Target, a cadherin-like domain-containing protein from Candidatus Dactylopiibacterium carminicum: MPRAVGQLNNPPVAVADVATTRINTAVFIDALANDTDKEGDPLSFRNVTIADEKQGEVAQDYMDDKFVIKYTPAPGFTGTAIIHYVVADARGDTDSSYVTVTVTP

Starting binder, a nanobody: QVQLVESGGGLVQPGGSLRLSCAASGSVSSFPYVGWYRQAPGEQRESVASMTRSGRTDYADSVKGRFTISRDNAKNTVALQMNSLKPEDTAVYYCHAIVEYTLQAEHYWGQGTQVTVSS

Here is the predicted structure of the unmutated complex.
Amino acid sequence: MPRAVGQLNNPPVAVADVATTRINTAVFIDALANDTDKEGDPLSFRNVTIADEKQGEVAQDYMDDKFVIKYTPAPGFTGTAIIHYVVADARGDTDSSYVTVTVTP
Amino acid sequence: QVQLVESGGGLVQPGGSLRLSCAASGSVSSFPYVGWYRQAPGEQRESVASMTRSGRTDYADSVKGRFTISRDNAKNTVALQMNSLKPEDTAVYYCHAIVEYTLQAEHYWGQGTQVTVSS
């Protein structure tokens, strides 16, 4: 959708999230629940990444009419995993934040 | 890549009805969101109606009770039934979809179809 000349858009506001799971146990994280868009557009993930592969894997999923992050700890990993995400609105404006996941023994 | 193609726009008198249709190249039953936006000249684009994968619908206050979004999984289309049309409904109407992928979701738009309600 091209943006019309003179139109103003407020980008979404991403808010950092926390989550916890146990060793070897995947968790689904509703990271967009606390993120907002002033125009009321639906929010989606532009990108979900984990920079340190030794902490595990990430993917986007869609459950119960919501976009969620699926984090799967690396086998045997405990500690803190940091997941980066970029949220987008329908107009293509973005913001980014993180999910900090505590993986307990 | 998903392509969306709208049809059904046109000129109608106030109080009339139109039915917009949107054909999609992907399976509409799998899309997290399908919907319709509209934009009048000089105005911000606004959401008109949306439907989630499970079928939950939402409507702008200005169209509630007059417009109905529907999805036809067999024909792979999304429709907007517009009744009791008013001059303020005049706009270009765009089909919209959100499609999920492994690391992101993508937004897709049709080219738009003009609806004109002449007073």

The site spans target strands carrying Ser44, Phe45, Val48, Gln60, Tyr62 and Phe67, and loops carrying the acidic Glu39, Asp41 and Asp65. Of the binder's three recognition loops, CDR1 rests on target Pro42, Tyr62 and Phe67, CDR2 meets target Asp65, and CDR3 hydrogen-bonds to the strands' backbone.

Residues belong to the binder unless called the target's, and numbering is sequential along each chain, not by an antibody scheme. All structures and binding effects here are computed, not measured. Each variant is compared with the parent sequence, the best design so far.

## Variant 1

What does Asp58→Asn + His107→Arg do? Asp58 has no steady contact, while His107 hydrogen-bonds to target Ser44 and touches target Ala90.

Prediction: The variant is superior by the score and becomes the parent sequence. Arg107 keeps those contacts and adds hydrogen bonds to the backbone of target Pro42, Ala88 and Asp89, while Asn58 only grazes target Gly40. Arginine's reach and multiple donors probably help, though removing an acid near an acidic loop may too.

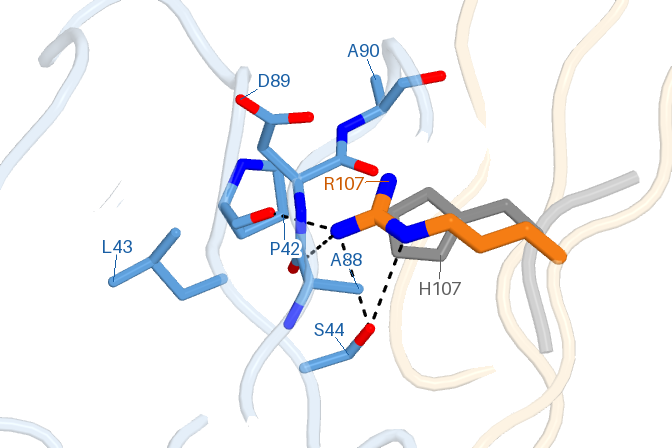
His107→Arg near target Pro42, Ser44, Ala88 and Asp89, with the old side chain gray, the new one orange and target residues blue. Only one of the repeated predictions is pictured each time, with dashes for its possible hydrogen bonds; a bond that most other predictions lack is treated as absent in the text.

## Variant 2

Thr52 in CDR2 touches and hydrogen-bonds to target Asp65. How does Thr52→Arg fare?

Prediction: This substitution is predicted to improve binding and is carried forward. Arg52 hydrogen-bonds to the backbone of target Glu39 and Asp65 and lies against target Pro42, while Arg56 gains a salt bridge to target Glu39. The long, positive side chain seems to link two acidic loops.

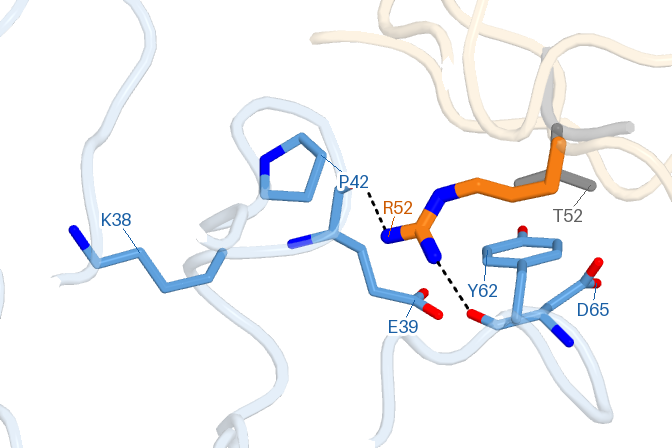
Thr52→Arg with target Glu39, Pro42 and Asp65.

## Variant 3

Tyr33 covers target Pro42 and hydrogen-bonds to target Gly40's backbone. Ala105 pairs backbones with target Phe45 and touches target Phe67. What follows from Tyr33→Ser + Ala105→Asn?

Prediction: A weaker binder is expected. Asn105 adds a hydrogen bond to target Gln60, but Ser33 hardly reaches target Pro42, and Arg52 and Arg56 release target Glu39. Losing the ring may outweigh the added bond.

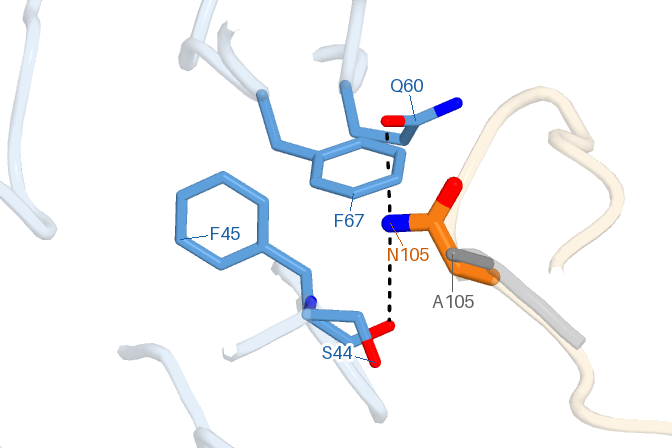
Ala105→Asn with target Ser44, Phe45, Gln60 and Phe67.

## Variant 4

Leu103 pairs backbones with target Val48 and touches target Val58, while Ala105 sits against target Phe67. What about Leu103→Gln + Ala105→Arg?

Prediction: The pair is predicted to impair binding severely. No reliable pose emerges, so contacts cannot explain this, though arginine may be too large for alanine's place.

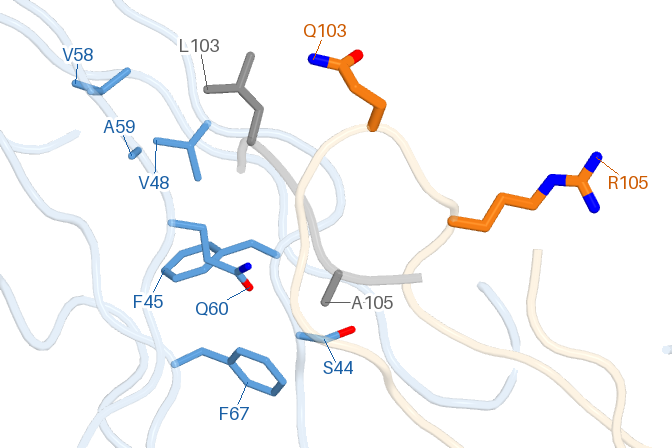
Leu103→Gln + Ala105→Arg laid onto the parent's pose, with target Phe45, Val48, Val58 and Phe67.

## Variant 5

Arg53 leans on target Tyr62. Gln104 touches target Arg46 and makes a backbone hydrogen bond to target Gln60. Does Arg53→Lys + Gln104→Asn change anything?

Prediction: The variant is about level by the score, and the parent sequence stays. Both replacements keep their packing partners, plausibly because their chemistry is similar. Position 104 loses its hydrogen bond, while Tyr37 gains one to target Gly40's backbone.

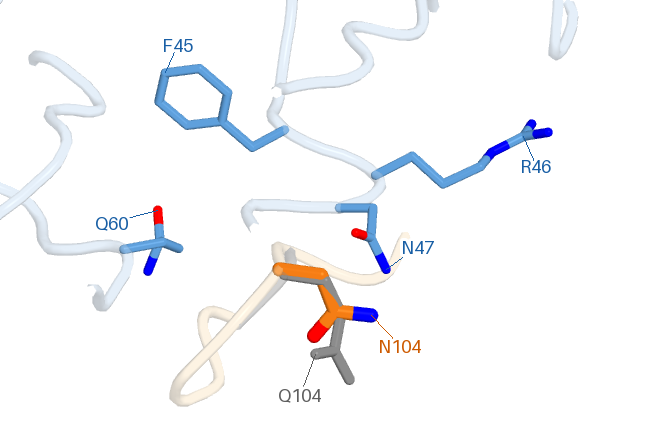
Gln104→Asn with target Arg46 and Gln60.

## Variant 6

Ile98 rests on target Ser44 and Phe67, and Glu100 lies near the like charge of target Asp61. How does Ile98→Val + Glu100→Tyr compare?

Prediction: It is predicted to bind worse. Tyr100 hydrogen-bonds to target Asp61 and contacts target Gln60, Tyr62 and Phe67. However, Val98 loses target Ser44, and Arg52 and Arg56 lose target Glu39, so the local gain may cost fit elsewhere.

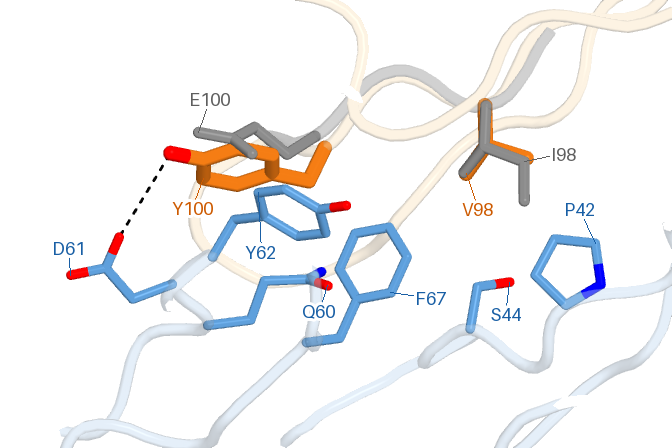
Ile98→Val + Glu100→Tyr with target Ser44, Asp61, Tyr62 and Phe67.

## Variant 7

Pro32 lies against target Tyr62 and Phe67, with a backbone hydrogen bond to the former, and Gln104 touches target Arg46. What does Pro32→Val + Gln104→Lys bring?

Prediction: The result is inferior by the score. Val32 preserves proline's contacts, but Lys104 leaves target Arg46, perhaps through charge repulsion. Bonds from Ser47, Arg52 and Arg56 to target Glu39 and Gly40 also disappear.

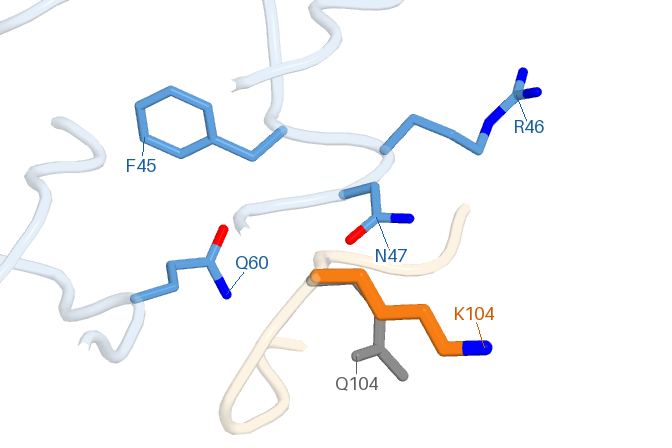
Gln104→Lys with target Arg46 and Gln60.

## Variant 8

Pro32 and Ala105 both touch target Phe67. What happens with Pro32→Glu + Ala105→His?

Prediction: The pair is predicted to destabilize the complex greatly. Glu32 retains proline's contacts, whereas His105 meets target Gln60 and Asp61 and loses the backbone pairing with target Phe45. Its bulk may displace CDR3, and another acid may suit this acidic site poorly.

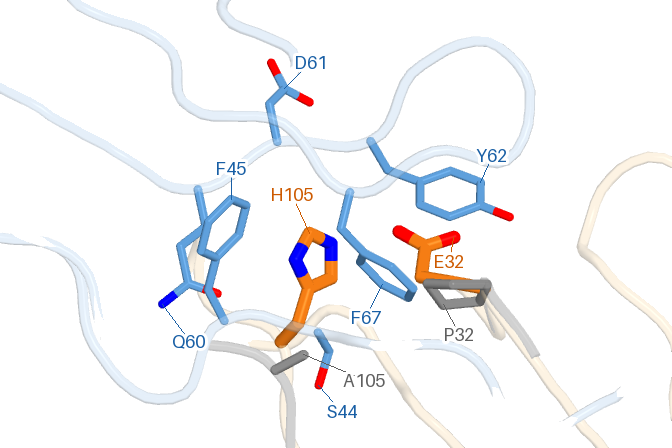
Pro32→Glu + Ala105→His with target Phe45, Gln60, Tyr62 and Phe67.

## Variant 9

Leu103 and Ala105 pair backbones with target Val48 and Phe45, respectively. How does Leu103→Met + Ala105→Trp fare?

Prediction: A much weaker binder is expected. Trp105 spreads over target Gln60, Asp61, Tyr62 and Phe67, Met103 merely brushes target Gln60, and both pairings vanish. The large ring probably pries CDR3 off the strand.

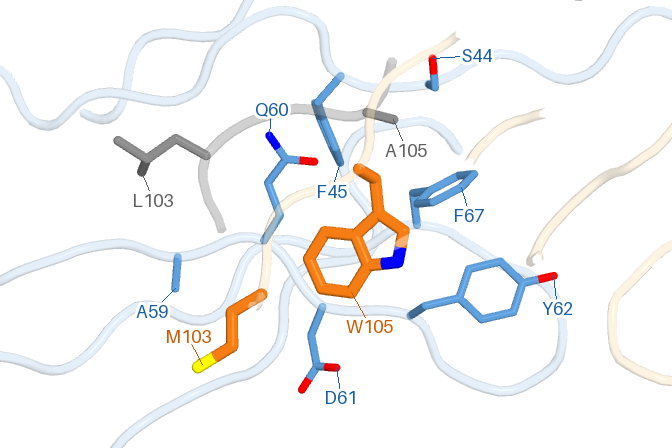
Leu103→Met + Ala105→Trp with target Phe45, Gln60, Tyr62 and Phe67.

## Variant 10

Ser54 hydrogen-bonds to target Asp65, and Ile98 contacts target Ser44 and Phe67. What does Ser54→Gly + Ile98→Pro do?

Prediction: The variant is far inferior by the score and cannot be placed confidently on the target. With no contacts to inspect, the lost hydroxyl and a proline-distorted CDR3 are only possible causes.

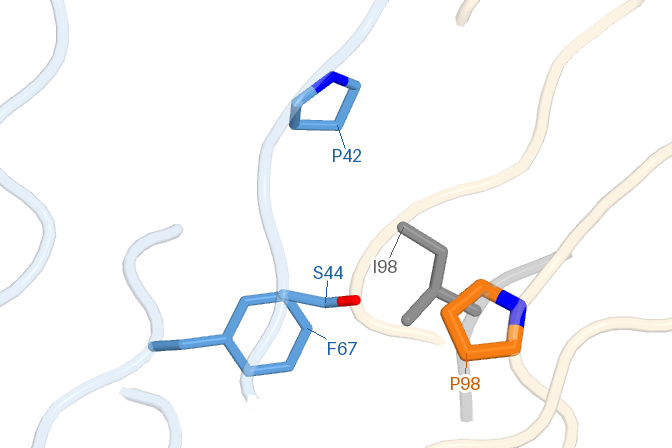
Ile98→Pro laid onto the parent's pose, with target Pro42, Ser44 and Phe67.

## Variant 11

Arg52 bridges the backbones of target Glu39 and Asp65. What is the effect of Arg52→Phe?

Prediction: It is predicted to impair binding. Phe52 still touches target Asp65, but the bridge is gone, as is Arg56's salt bridge to target Glu39. Although Arg107 gains one to target Asp41, bulk apparently cannot replace arginine's donors and charge.

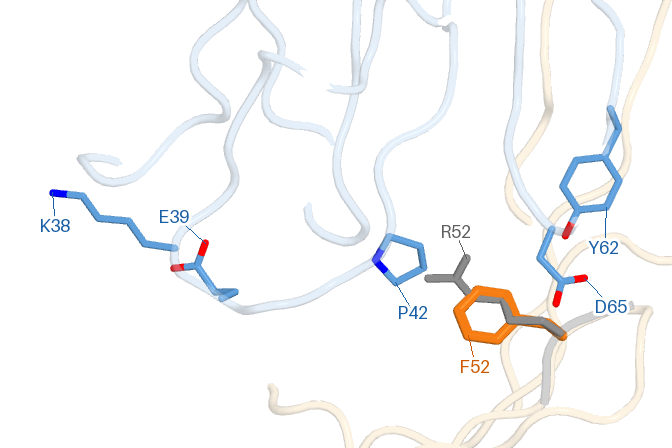
Arg52→Phe with target Glu39, Pro42 and Asp65.

## Variant 12

Gln104 contacts target Arg46 and Gln60, and Arg107 hydrogen-bonds to target Ser44 and the backbone of target Pro42 and Ala88. How does Gln104→Asn + Arg107→His compare?

Prediction: The variant is predicted to bind worse. Asn104 keeps both partners, but His107 lacks the bonds to the target backbone. Since Asn104 appears tolerated in variant 5, losing arginine is the likelier cause.

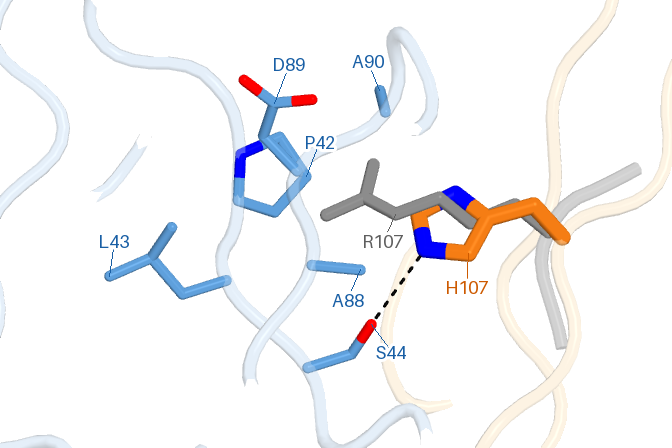
Arg107→His with target Pro42, Ser44, Ala88 and Ala90.

## Variant 13

Tyr101 makes a backbone hydrogen bond to target Gln60, and Ala105 contacts target Phe45 and Phe67. What follows from Tyr101→Phe + Ala105→Ser?

Prediction: The pair is predicted to stabilize the complex and joins the parent sequence. Both backbone bonds persist, and Ser105 trades contact with target Phe67 for a hydrogen bond to target Gln60. Glu100 moves from target Asp61 onto target Tyr62 and Phe67. Serine may be small enough to add a bond without crowding, though Phe101 could also contribute.

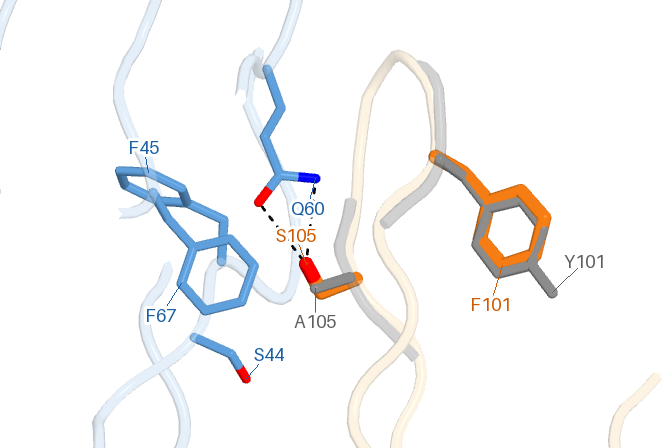
Tyr101→Phe + Ala105→Ser with target Phe45, Gln60 and Phe67.

## Variant 14

Arg52 links target Glu39 and Asp65, and Gln104's backbone hydrogen-bonds to target Gln60. What about Arg52→Thr + Gln104→Pro?

Prediction: The variant is predicted to bind far worse, and no dependable pose is found. Threonine reverses the gain of variant 2, and proline, rigid and lacking an amide hydrogen, may disrupt CDR3's backbone bonding.

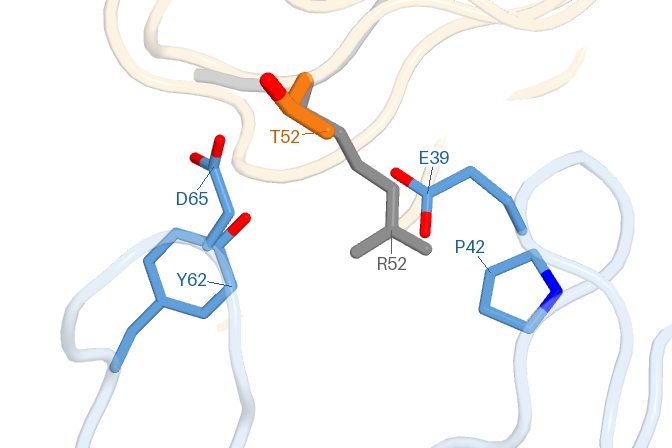
Arg52→Thr laid onto the parent's pose, with target Glu39, Pro42 and Asp65.

## Variant 15

Pro32 sits on target Tyr62 and Phe67, and Arg52 contacts target Glu39, Pro42 and Asp65. What does Pro32→Ala + Arg52→Thr do?

Prediction: It is predicted to destabilize the complex markedly. The binder shifts, and both new residues meet target Ser96 instead. Losing the arginine bridge may loosen the pose, though neither substitution is isolated here.

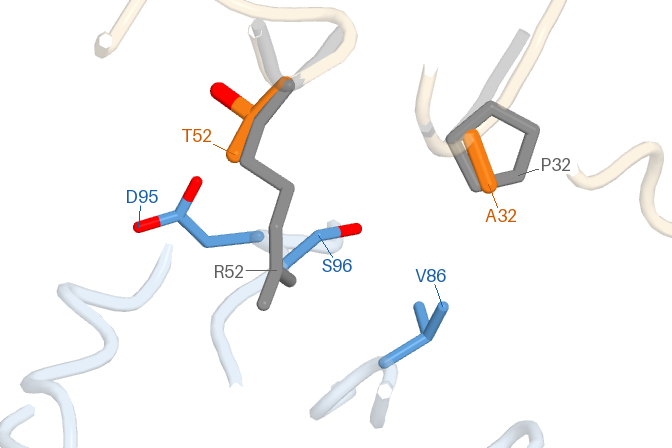
Pro32→Ala + Arg52→Thr, with the parent laid onto the variant's pose near target Val86, Asp95 and Ser96.

## Variant 16

Ser50 skims target Glu39 and Gly40, and Arg107 hydrogen-bonds to target Pro42, Ser44 and Ala88. How does Ser50→Asp + Arg107→Gln fare?

Prediction: It is inferior by the score. Asp50 makes no lasting contact, and Gln107 bonds only to target Asp89's backbone. Tyr33 and Ser47 lose their bonds to target Gly40. Repulsion from the acidic loop and the loss of arginine's network could both matter.

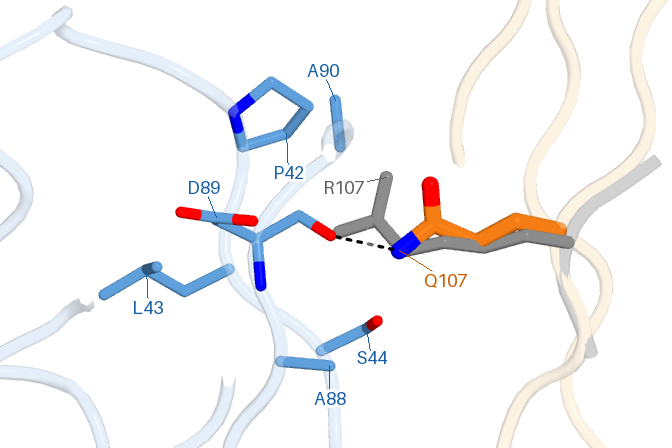
Arg107→Gln with target Pro42, Ser44, Ala88 and Asp89.

## Variant 17

Pro32 contacts target Tyr62 and Phe67, while Tyr33 covers target Pro42 and hydrogen-bonds to target Gly40. What happens with Pro32→Ala + Tyr33→Phe?

Prediction: A stronger binder is expected, and it becomes the parent sequence. Ala32 keeps proline's contacts, and Phe33 lies against target Gly40 and Pro42 without the hydrogen bond. The ring seems to matter more than the hydroxyl, but the contacts do not clearly explain the gain.

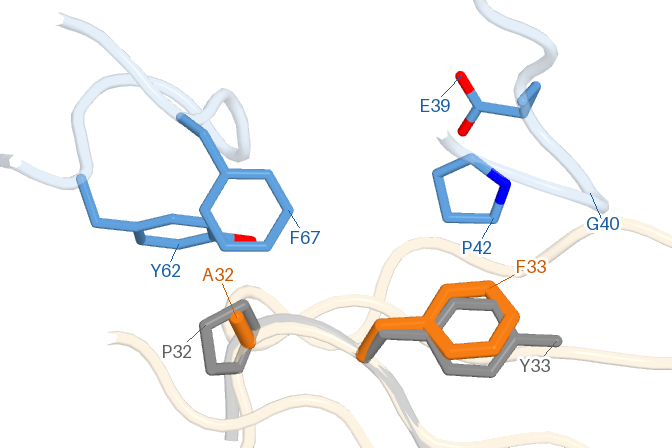
Pro32→Ala + Tyr33→Phe with target Gly40, Pro42, Tyr62 and Phe67.

## Variant 18

Phe33 covers target Gly40 and Pro42, and Glu100 rests on target Tyr62 and Phe67. What does Phe33→Asp + Glu100→Met bring?

Prediction: The pair is predicted to impair binding greatly. Met100 adds contact with target Gln60 and Asp61, but Asp33 leaves the loop to hydrogen-bond to target Tyr62, and Arg52 loses its bridge. Replacing the ring with an acid probably undermines the hold on the acidic loops.

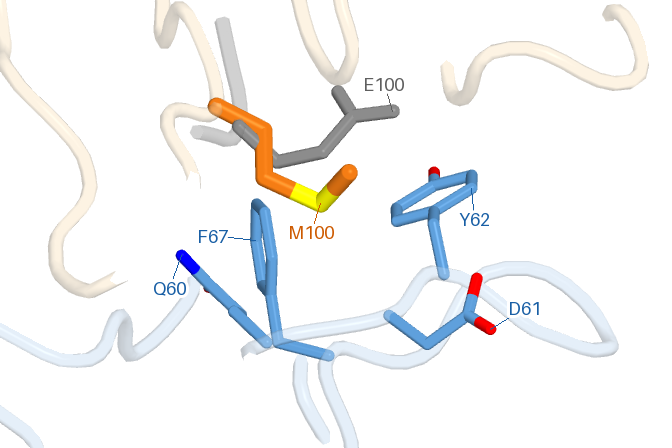
Glu100→Met with target Gln60, Asp61, Tyr62 and Phe67.

## Variant 19

Ser50 lightly contacts target Glu39 and Gly40. What is the effect of Ser50→Thr?

Prediction: The variant is predicted to bind worse. Thr50 presses on target Gly40, Ser47 loses its bond to that residue, and Arg52 and Arg56 lose target Glu39. The extra methyl group may nudge the loop away.

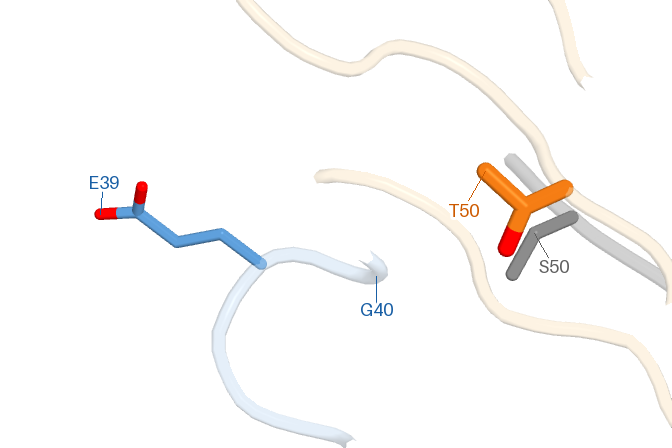
Ser50→Thr with target Glu39 and Gly40.

## What the target wants

Variant 17 is the best design overall, far superior to the start by the score and with a confidently predicted interface. It carries Pro32→Ala + Tyr33→Phe + Thr52→Arg + Asp58→Asn + Tyr101→Phe + Ala105→Ser + His107→Arg.

Final sequence: QVQLVESGGGLVQPGGSLRLSCAASGSVSSFAFVGWYRQAPGEQRESVASMRRSGRTNYADSVKGRFTISRDNAKNTVALQMNSLKPEDTAVYYCHAIVEFTLQSERYWGQGTQVTVSS

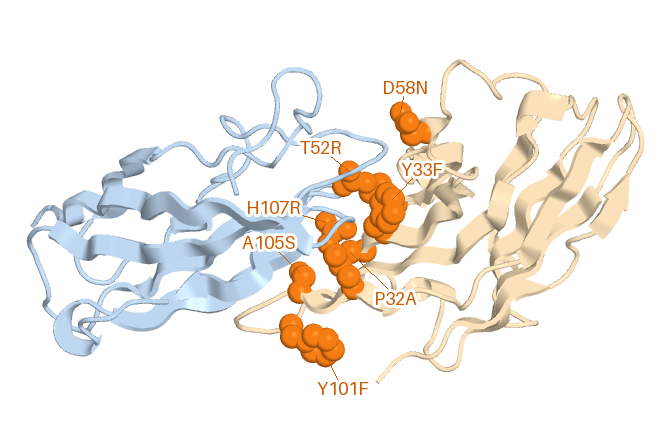
The final complex, with the target pale blue, the binder pale orange and side chains that differ from the start as orange spheres.

The predictions favor arginine at binder positions 52 and 107, donating hydrogen bonds to the backbone of an acidic surface. The evidence is cleanest at 52, where single substitutions isolate it. They also favor an aromatic ring at 33 over target Pro42, serine at 50, and a small residue at 105, with Leu103 and Ser105 paired to the target's strand. Ala32 and Ile98 supply packing against target Phe67, while Ser54 and Arg56 hold target Asp65.

The predictions disfavor bulk at 105, threonine at 50, proline at 98 or 104, and acids at 32, 33 or 50, although most of these lessons rest on paired substitutions. Extra packing is best avoided when it costs CDR3's backbone pairing or CDR2's hold on target Glu39.